Scientist: The target is an HPt domain-containing protein from Fusobacterium ulcerans: MNYKEVLKEHGTDIEVTLLRFCQDEKLYKRFLERFFRGENVERIREICKDEKYQELEIATHTYKGVCGNLGLSKLQKYFEEIREKIRKENYENLEELIEKALKEKKELGEALEKSRDWY

The starting binder is a nanobody, numbered sequentially rather than by an antibody scheme: DVQLVESGGGLVQPGGSLRLSCVASGFSFMLYLMGWVRQAPGKGLEWVSEIDFFLEINYADSVKGRFAISRDNAKNTLYLQMNRLKPEDTAVYYCARGEYDTRKFEYAGQGTQVTVSS

A model of the two together, with the target as the first chain:
Amino acid sequence: MNYKEVLKEHGTDIEVTLLRFCQDEKLYKRFLERFFRGENVERIREICKDEKYQELEIATHTYKGVCGNLGLSKLQKYFEEIREKIRKENYENLEELIEKALKEKKELGEALEKSRDWY
Amino acid sequence: DVQLVESGGGLVQPGGSLRLSCVASGFSFMLYLMGWVRQAPGKGLEWVSEIDFFLEINYADSVKGRFAISRDNAKNTLYLQMNRLKPEDTAVYYCARGEYDTRKFEYAGQGTQVTVSS
């Protein structure tokens, strides 16, 4: 599978997303690589364990925005759900939801690295 | 053509607050490193803060903890919330577009004057 097919399988509207990147696939791949390899998104696990919920809301709001810009719609939904639970002060199963988000990030990142045209 | 239009400056007393805005047009705002630079009377340009595509933020030591940069990509707008203002913050503030690799900032607007005086 090429990288665009991987993204589509994970819920990305690739045509709309590439329009946002002015059809610049090199730039898009560069930002995807930075998101999956360069960003410490996994830090939200420790923030949640430390019960720093105001900090967690800020981080998940940030990652929701970044995922939206990158077209990572499934991840964007997870971060929105996490943020909504915090805003409602509903911390039940919050750690489980965070682990689901991080699992999707890991799976998508690994699938992109295995894609035929990633490099 | 690249256009950057700053607003929100004014005269405030020490300890006051101001919120600067910069509306951008003529380029794909979301894709760029954006920042604020300032020029105090009789001095050169000073980098103040920057925010990138990933919403990663850096501040000059002189404003850290007092200023907050943000961006709204849907509105092509960059913001600078300035709190606990000091006389040394007096300057013309310019919105700037940055290059990721060189970190070179380009500014094109008229800037907005911030004056902090008792």

How does it sit?

Colleague: All structures and binding effects here are computed, not measured. The binder's F53 lies against target F21, F31, N69 and L70, and its F54 against target F31, R34, F35 and V66. Binder M30, L31, L55 and Y100 add packing on this helical surface. Binder D52 and E56 form salt bridges with target R34, and D101 with target R30.

Scientist: Binder L31 touches target F21, and L55 touches target T62. Could L31I/L55M boost binding?

Colleague: Yes, predicted binding improves, making this the reference, the best design so far and the basis for further substitutions. I31 keeps target F21 and adds L27, while M55 stays on T62. Binder M30 also reaches F21, and binder S28 hydrogen-bonds to target R20's backbone. Isoleucine's branching may fit better, but neither substitution is tested alone.

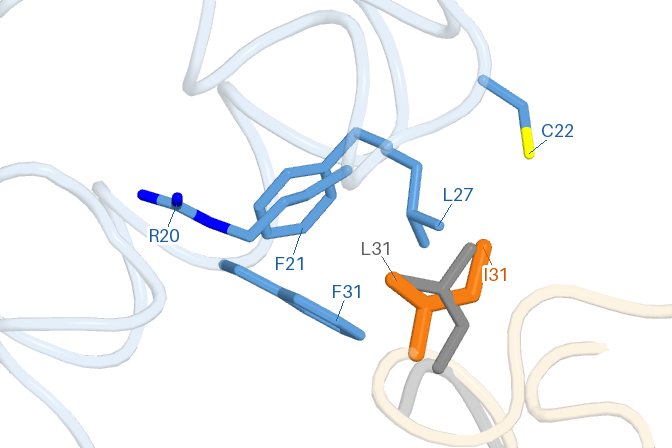
L31I near target F21 and L27, with the old side chain gray, the new one orange and target residues blue. Only one of the repeated predictions is pictured each time, with dashes for its possible hydrogen bonds; the text goes by what most predictions agree on, which may be fewer bonds.

Scientist: Binder S28 has that backbone bond, and D52 pairs with target R34. True or false: S28R/D52E would boost affinity.

Colleague: False; predicted affinity drops sharply, and no reliable binding arrangement emerges. Arginine may be too bulky, or the longer acid may misalign the salt bridge.

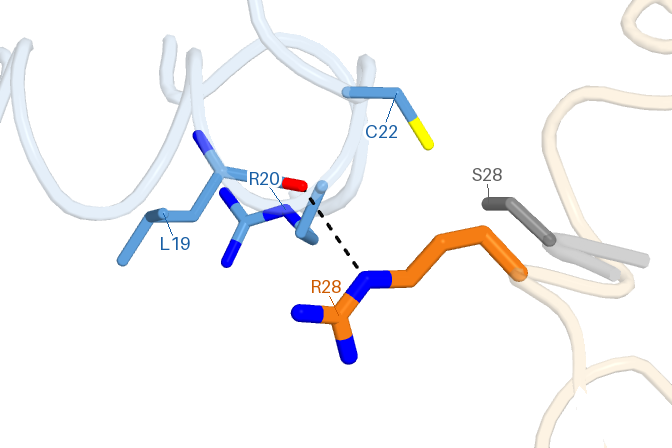
S28R near target L19, R20 and C22.

Scientist: Binder I31 rests on target F21 and L27. Does the I31Y variant retain less affinity than the reference?

Colleague: Yes, far less is predicted, and the binder cannot be placed with confidence. The ring probably needs more room than this spot offers.

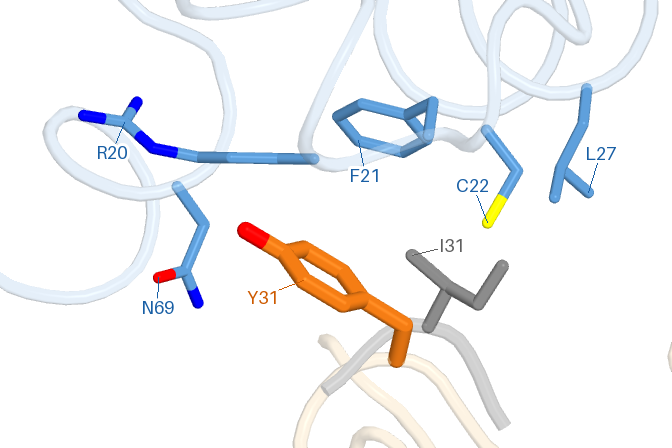
I31Y near target F21 and L27.

Scientist: Binder F54 contacts target F31, R34, F35 and V66, while D101 pairs with target R30. What happens to affinity with F54V/D101Y?

Colleague: It falls steeply in the prediction, leaving the complex uncertain. Losing the ring's packing, the salt bridge or both could be responsible.

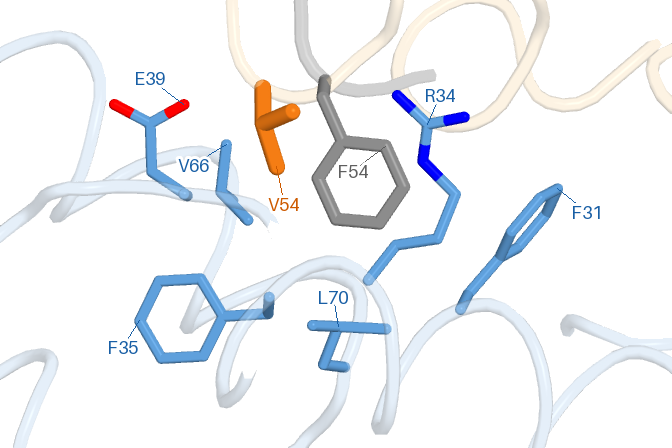
F54V near target F31, R34, F35 and V66.

Scientist: Binder M30 lies against target R20, F21 and N69. Could M30G boost binding?

Colleague: No, it is expected to reduce binding greatly. G30 only grazes N69, and binder I31 loses target L27, although F53 gains target V66. Removing the side chain probably leaves a gap and loosens the loop.

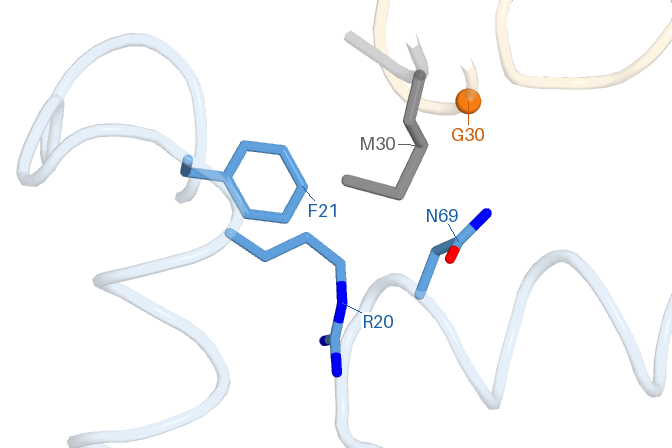
M30G near target R20, F21 and N69.

Scientist: Binder F53 sits among target F21, F31, N69 and L70. True or false: F53W would boost affinity.

Colleague: False; computed affinity goes far down, with no dependable placement. The site seems to suit a phenyl ring but not the larger indole.

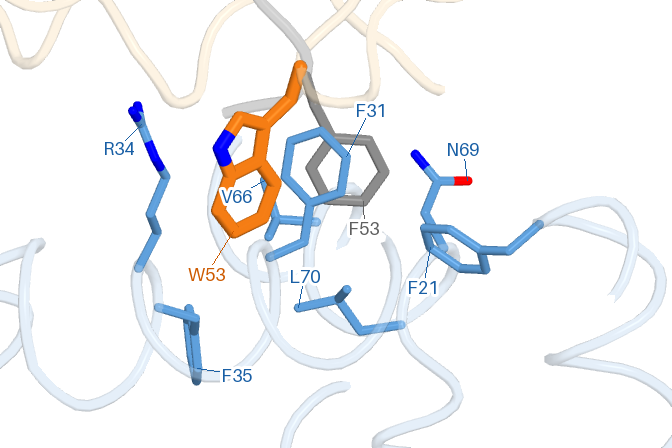
F53W near target F21, F31, N69 and L70.

Scientist: Binder M55 touches target T62, while binder E106 has no lasting target contact. Does M55E/E106D retain less affinity than the reference?

Colleague: Yes, it is predicted to retain less. E55 scarcely reaches T62 and D106 makes no steady contact, though binder Y100 gains a hydrogen bond to target R34. A carboxylate may be a poor replacement for nonpolar packing, but this trial doesn't separate the substitutions.

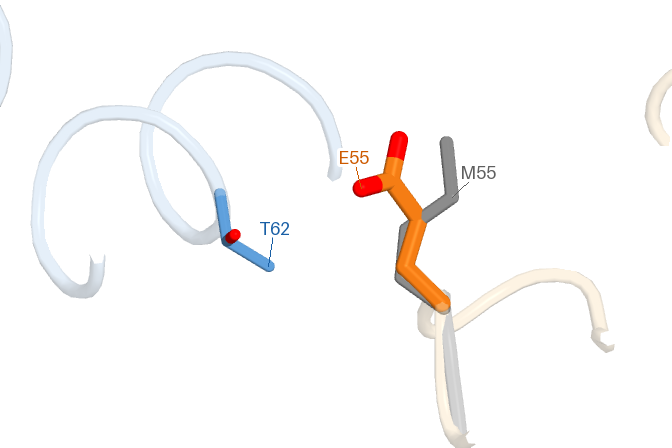
M55E near target T62.

Scientist: What happens when M30W replaces the binder's methionine against target R20, F21 and N69?

Colleague: Modelled affinity falls a long way. W30 keeps those partners, but binder S28 loses its hydrogen bond, F53 loses target F21, and I31 trades target L27 for F31. The bulky ring may displace its neighbours.

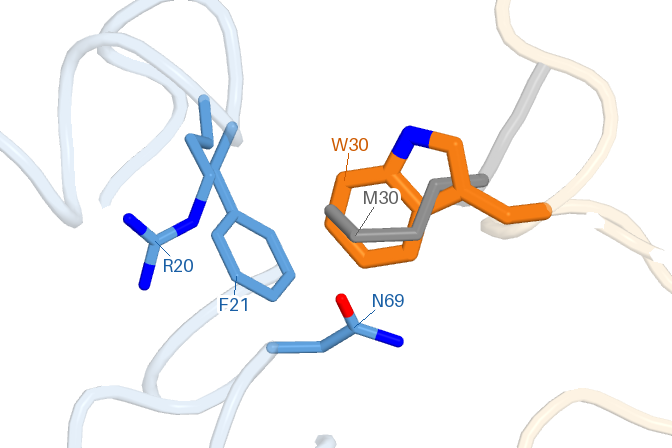
M30W near target R20, F21 and N69.

Scientist: Binder F53 and F54 cover the hydrophobic patch around target F31. Could F53W/F54W boost binding?

Colleague: No, predicted binding is much weaker, with no trustworthy pose. Crowding is plausible, but F53W alone already does badly, so F54W's share is unknown.

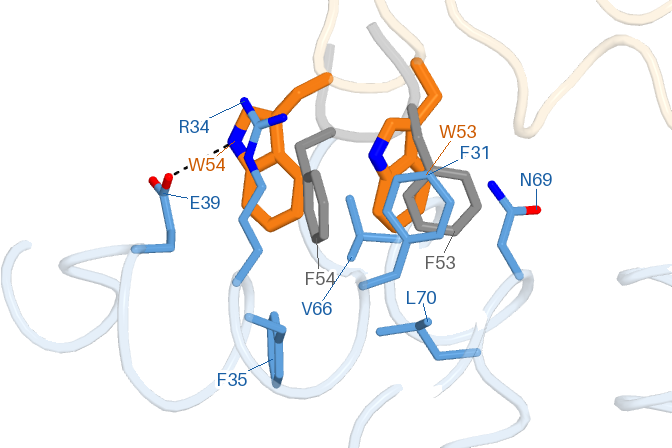
F53W/F54W near target F31, F35, V66 and L70.

Scientist: Binder M30 still meets target R20, F21 and N69. True or false: M30L would boost affinity.

Colleague: True, predicted affinity goes up, and this becomes the reference. L30 keeps R20 and N69 but not F21, and binder S28's hydrogen bond disappears, so the contacts don't explain the gain. Perhaps leucine, less flexible than methionine, fills space that glycine leaves empty and tryptophan overfills.

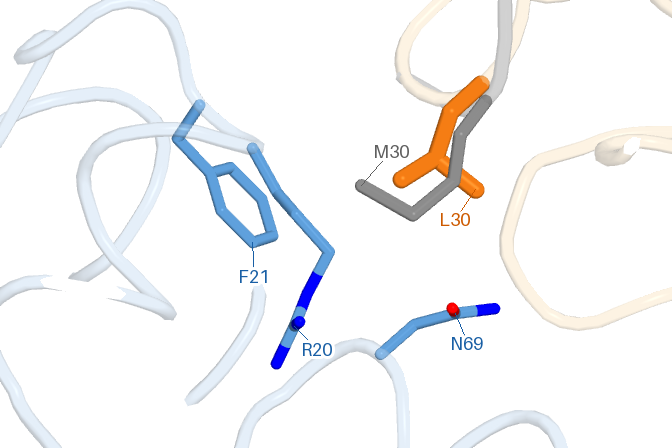
M30L near target R20, F21 and N69.

Scientist: Binder Y100 leans on target F31. Does Y100F retain less affinity than the reference?

Colleague: No, it is predicted to retain about the same, so the reference stands. F100 touches target R30 and R34 as well as F31, and binder I31 shifts from target L27 to F31. The hydroxyl appears dispensable.

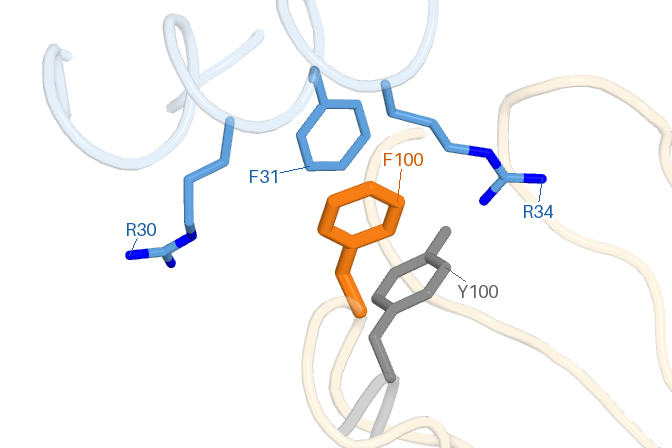
Y100F near target R30, F31 and R34.

Scientist: Binder F54 and Y100 both meet target F31, with F54 also on R34, F35 and V66. What happens with F54Y/Y100I?

Colleague: Computed affinity plunges, and the binder's position is unresolved. The added hydroxyl may be awkward to bury, or isoleucine may not replace a ring's flat surface.

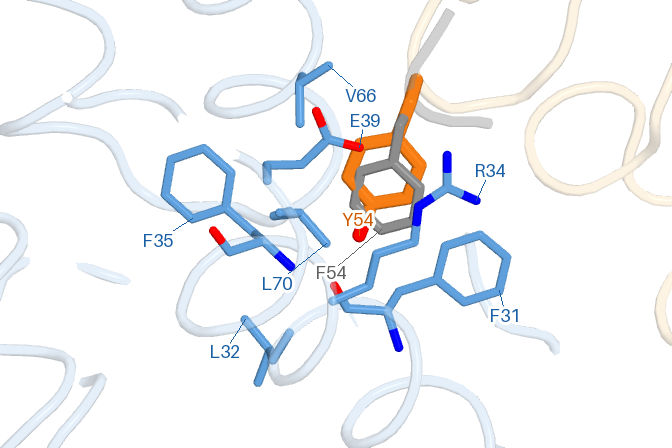
F54Y near target F31, R34, F35 and V66.

Scientist: Binder F53 also shares target F31 with Y100. Could F53W/Y100I boost binding?

Colleague: No, a large loss is predicted, without a convincing complex. F53W could account for that alone, so this says little about Y100I.

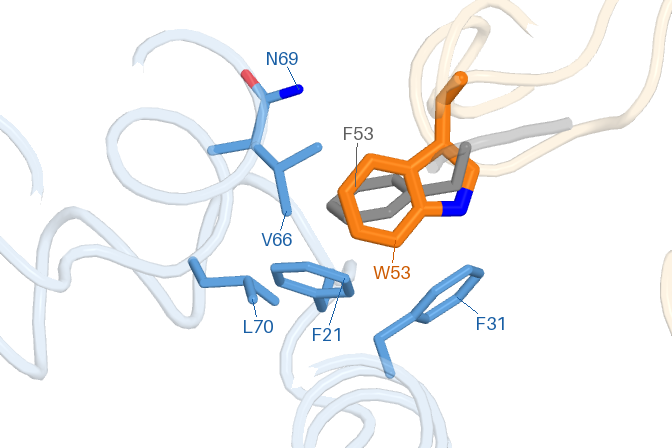
F53W near target F21, F31, V66 and L70.

Scientist: Binder L30 touches target R20 and N69, and I31 touches target F21 and L27. True or false: L30W/I31L would boost affinity.

Colleague: False; predicted affinity is far lower, and no contacts can be reliably assigned. Tryptophan's bulk is the likelier culprit, given the M30W trial and the starting design's tolerance of L31.

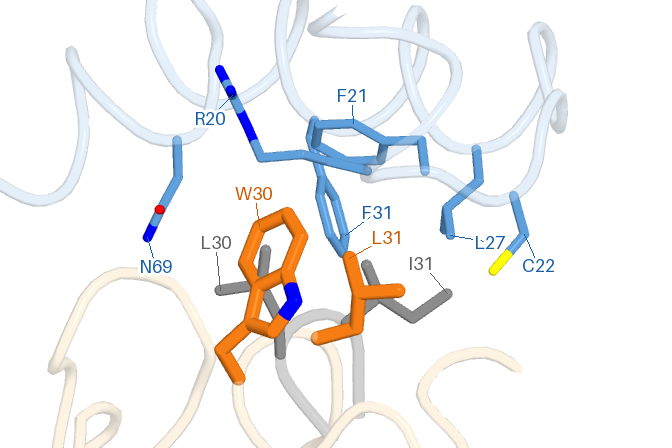
L30W/I31L near target R20, F21, L27 and N69.

Scientist: Binder F54 nestles among target F31, R34, F35 and V66. Does F54D retain less affinity than the reference?

Colleague: Yes, much less in the prediction, with no credible pose. Despite the nearby arginine, a small charged group probably cannot replace a ring in such hydrophobic surroundings.

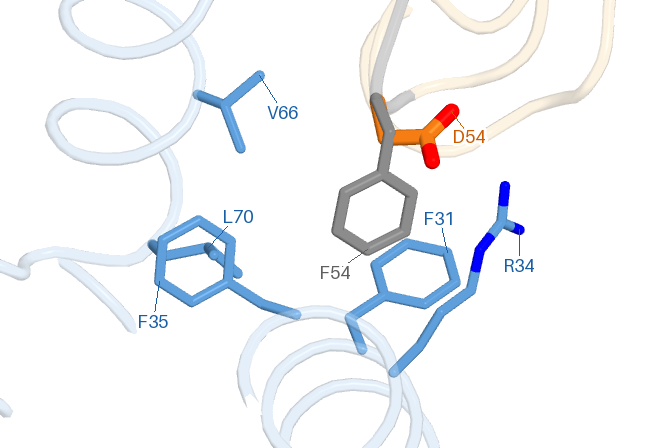
F54D laid onto the earlier design's pose, near target F31, R34, F35 and V66.

Scientist: Binder D52 pairs with target R34, and Y100 rests on target F31. What happens with D52Q/Y100Q?

Colleague: Expected affinity falls heavily, and the binding arrangement is uncertain. Both a negative charge and an aromatic surface are gone, and either loss could matter.

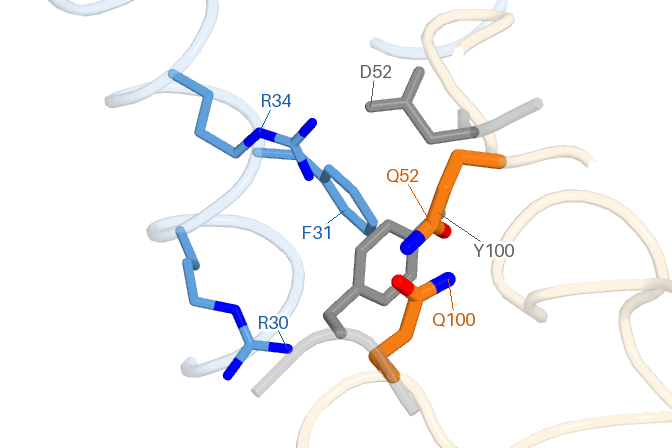
D52Q/Y100Q near target R30, F31 and R34.

Scientist: Binder Y100 touches target F31, while binder E106 has no steady partner on the target. Could Y100F/E106D boost binding?

Colleague: Yes, predicted binding improves, and both substitutions enter the reference. F100 meets target R30, F31 and R34, binder I31 swaps target L27 for F31, and binder D101 adds packing against target R30. Since Y100F alone is about level, E106D appears to contribute, perhaps indirectly. D106 has no steady target contact to explain how.

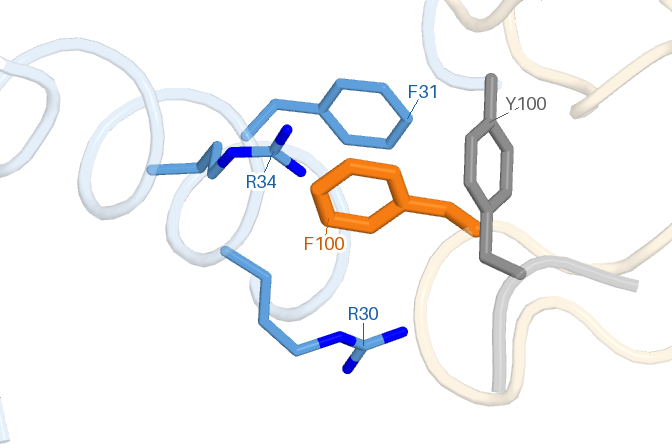
Y100F near target R30, F31 and R34.

Scientist: Which design is best overall?

Colleague: The one carrying M30L/L31I/L55M/Y100F/E106D, predicted to bind far better than the start: DVQLVESGGGLVQPGGSLRLSCVASGFSFLIYLMGWVRQAPGKGLEWVSEIDFFMEINYADSVKGRFAISRDNAKNTLYLQMNRLKPEDTAVYYCARGEFDTRKFDYAGQGTQVTVSS

Its interface is modelled with confidence. The original salt bridges remain, and binder E56 also hydrogen-bonds to target N40. Binder R103 sits close to target R34, a possible source of repulsion.

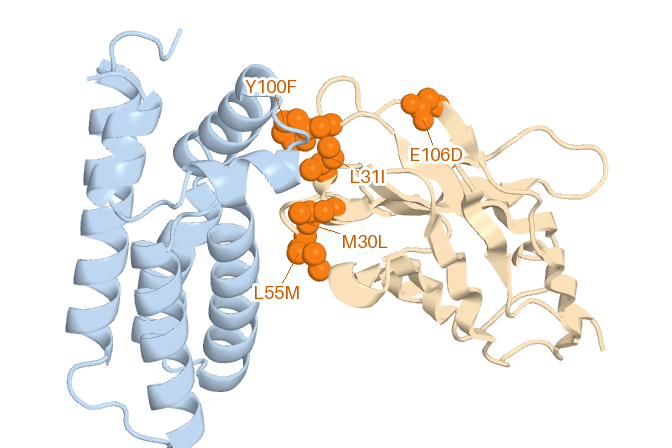
The final complex, with the target pale blue, the binder pale orange and side chains that differ from the start as orange spheres.

Scientist: So what does this target want from a binder?

Colleague: The predictions favor phenylalanines at binder positions 53 and 54, covering the hydrophobic patch around target F31. Around them, they favor medium-sized nonpolar side chains, namely L30, I31 and M55, and a ring at 100, best as phenylalanine together with D106. Acids at 52, 56 and 101 complement target R34 and R30, though none is tested alone.

They argue against tryptophan at binder 30 or 53, glycine at 30, tyrosine at 31 and aspartate at 54. Paired substitutions suggest, less directly, avoiding other replacements of F54, an acid at 55, and changes that disturb the salt bridges.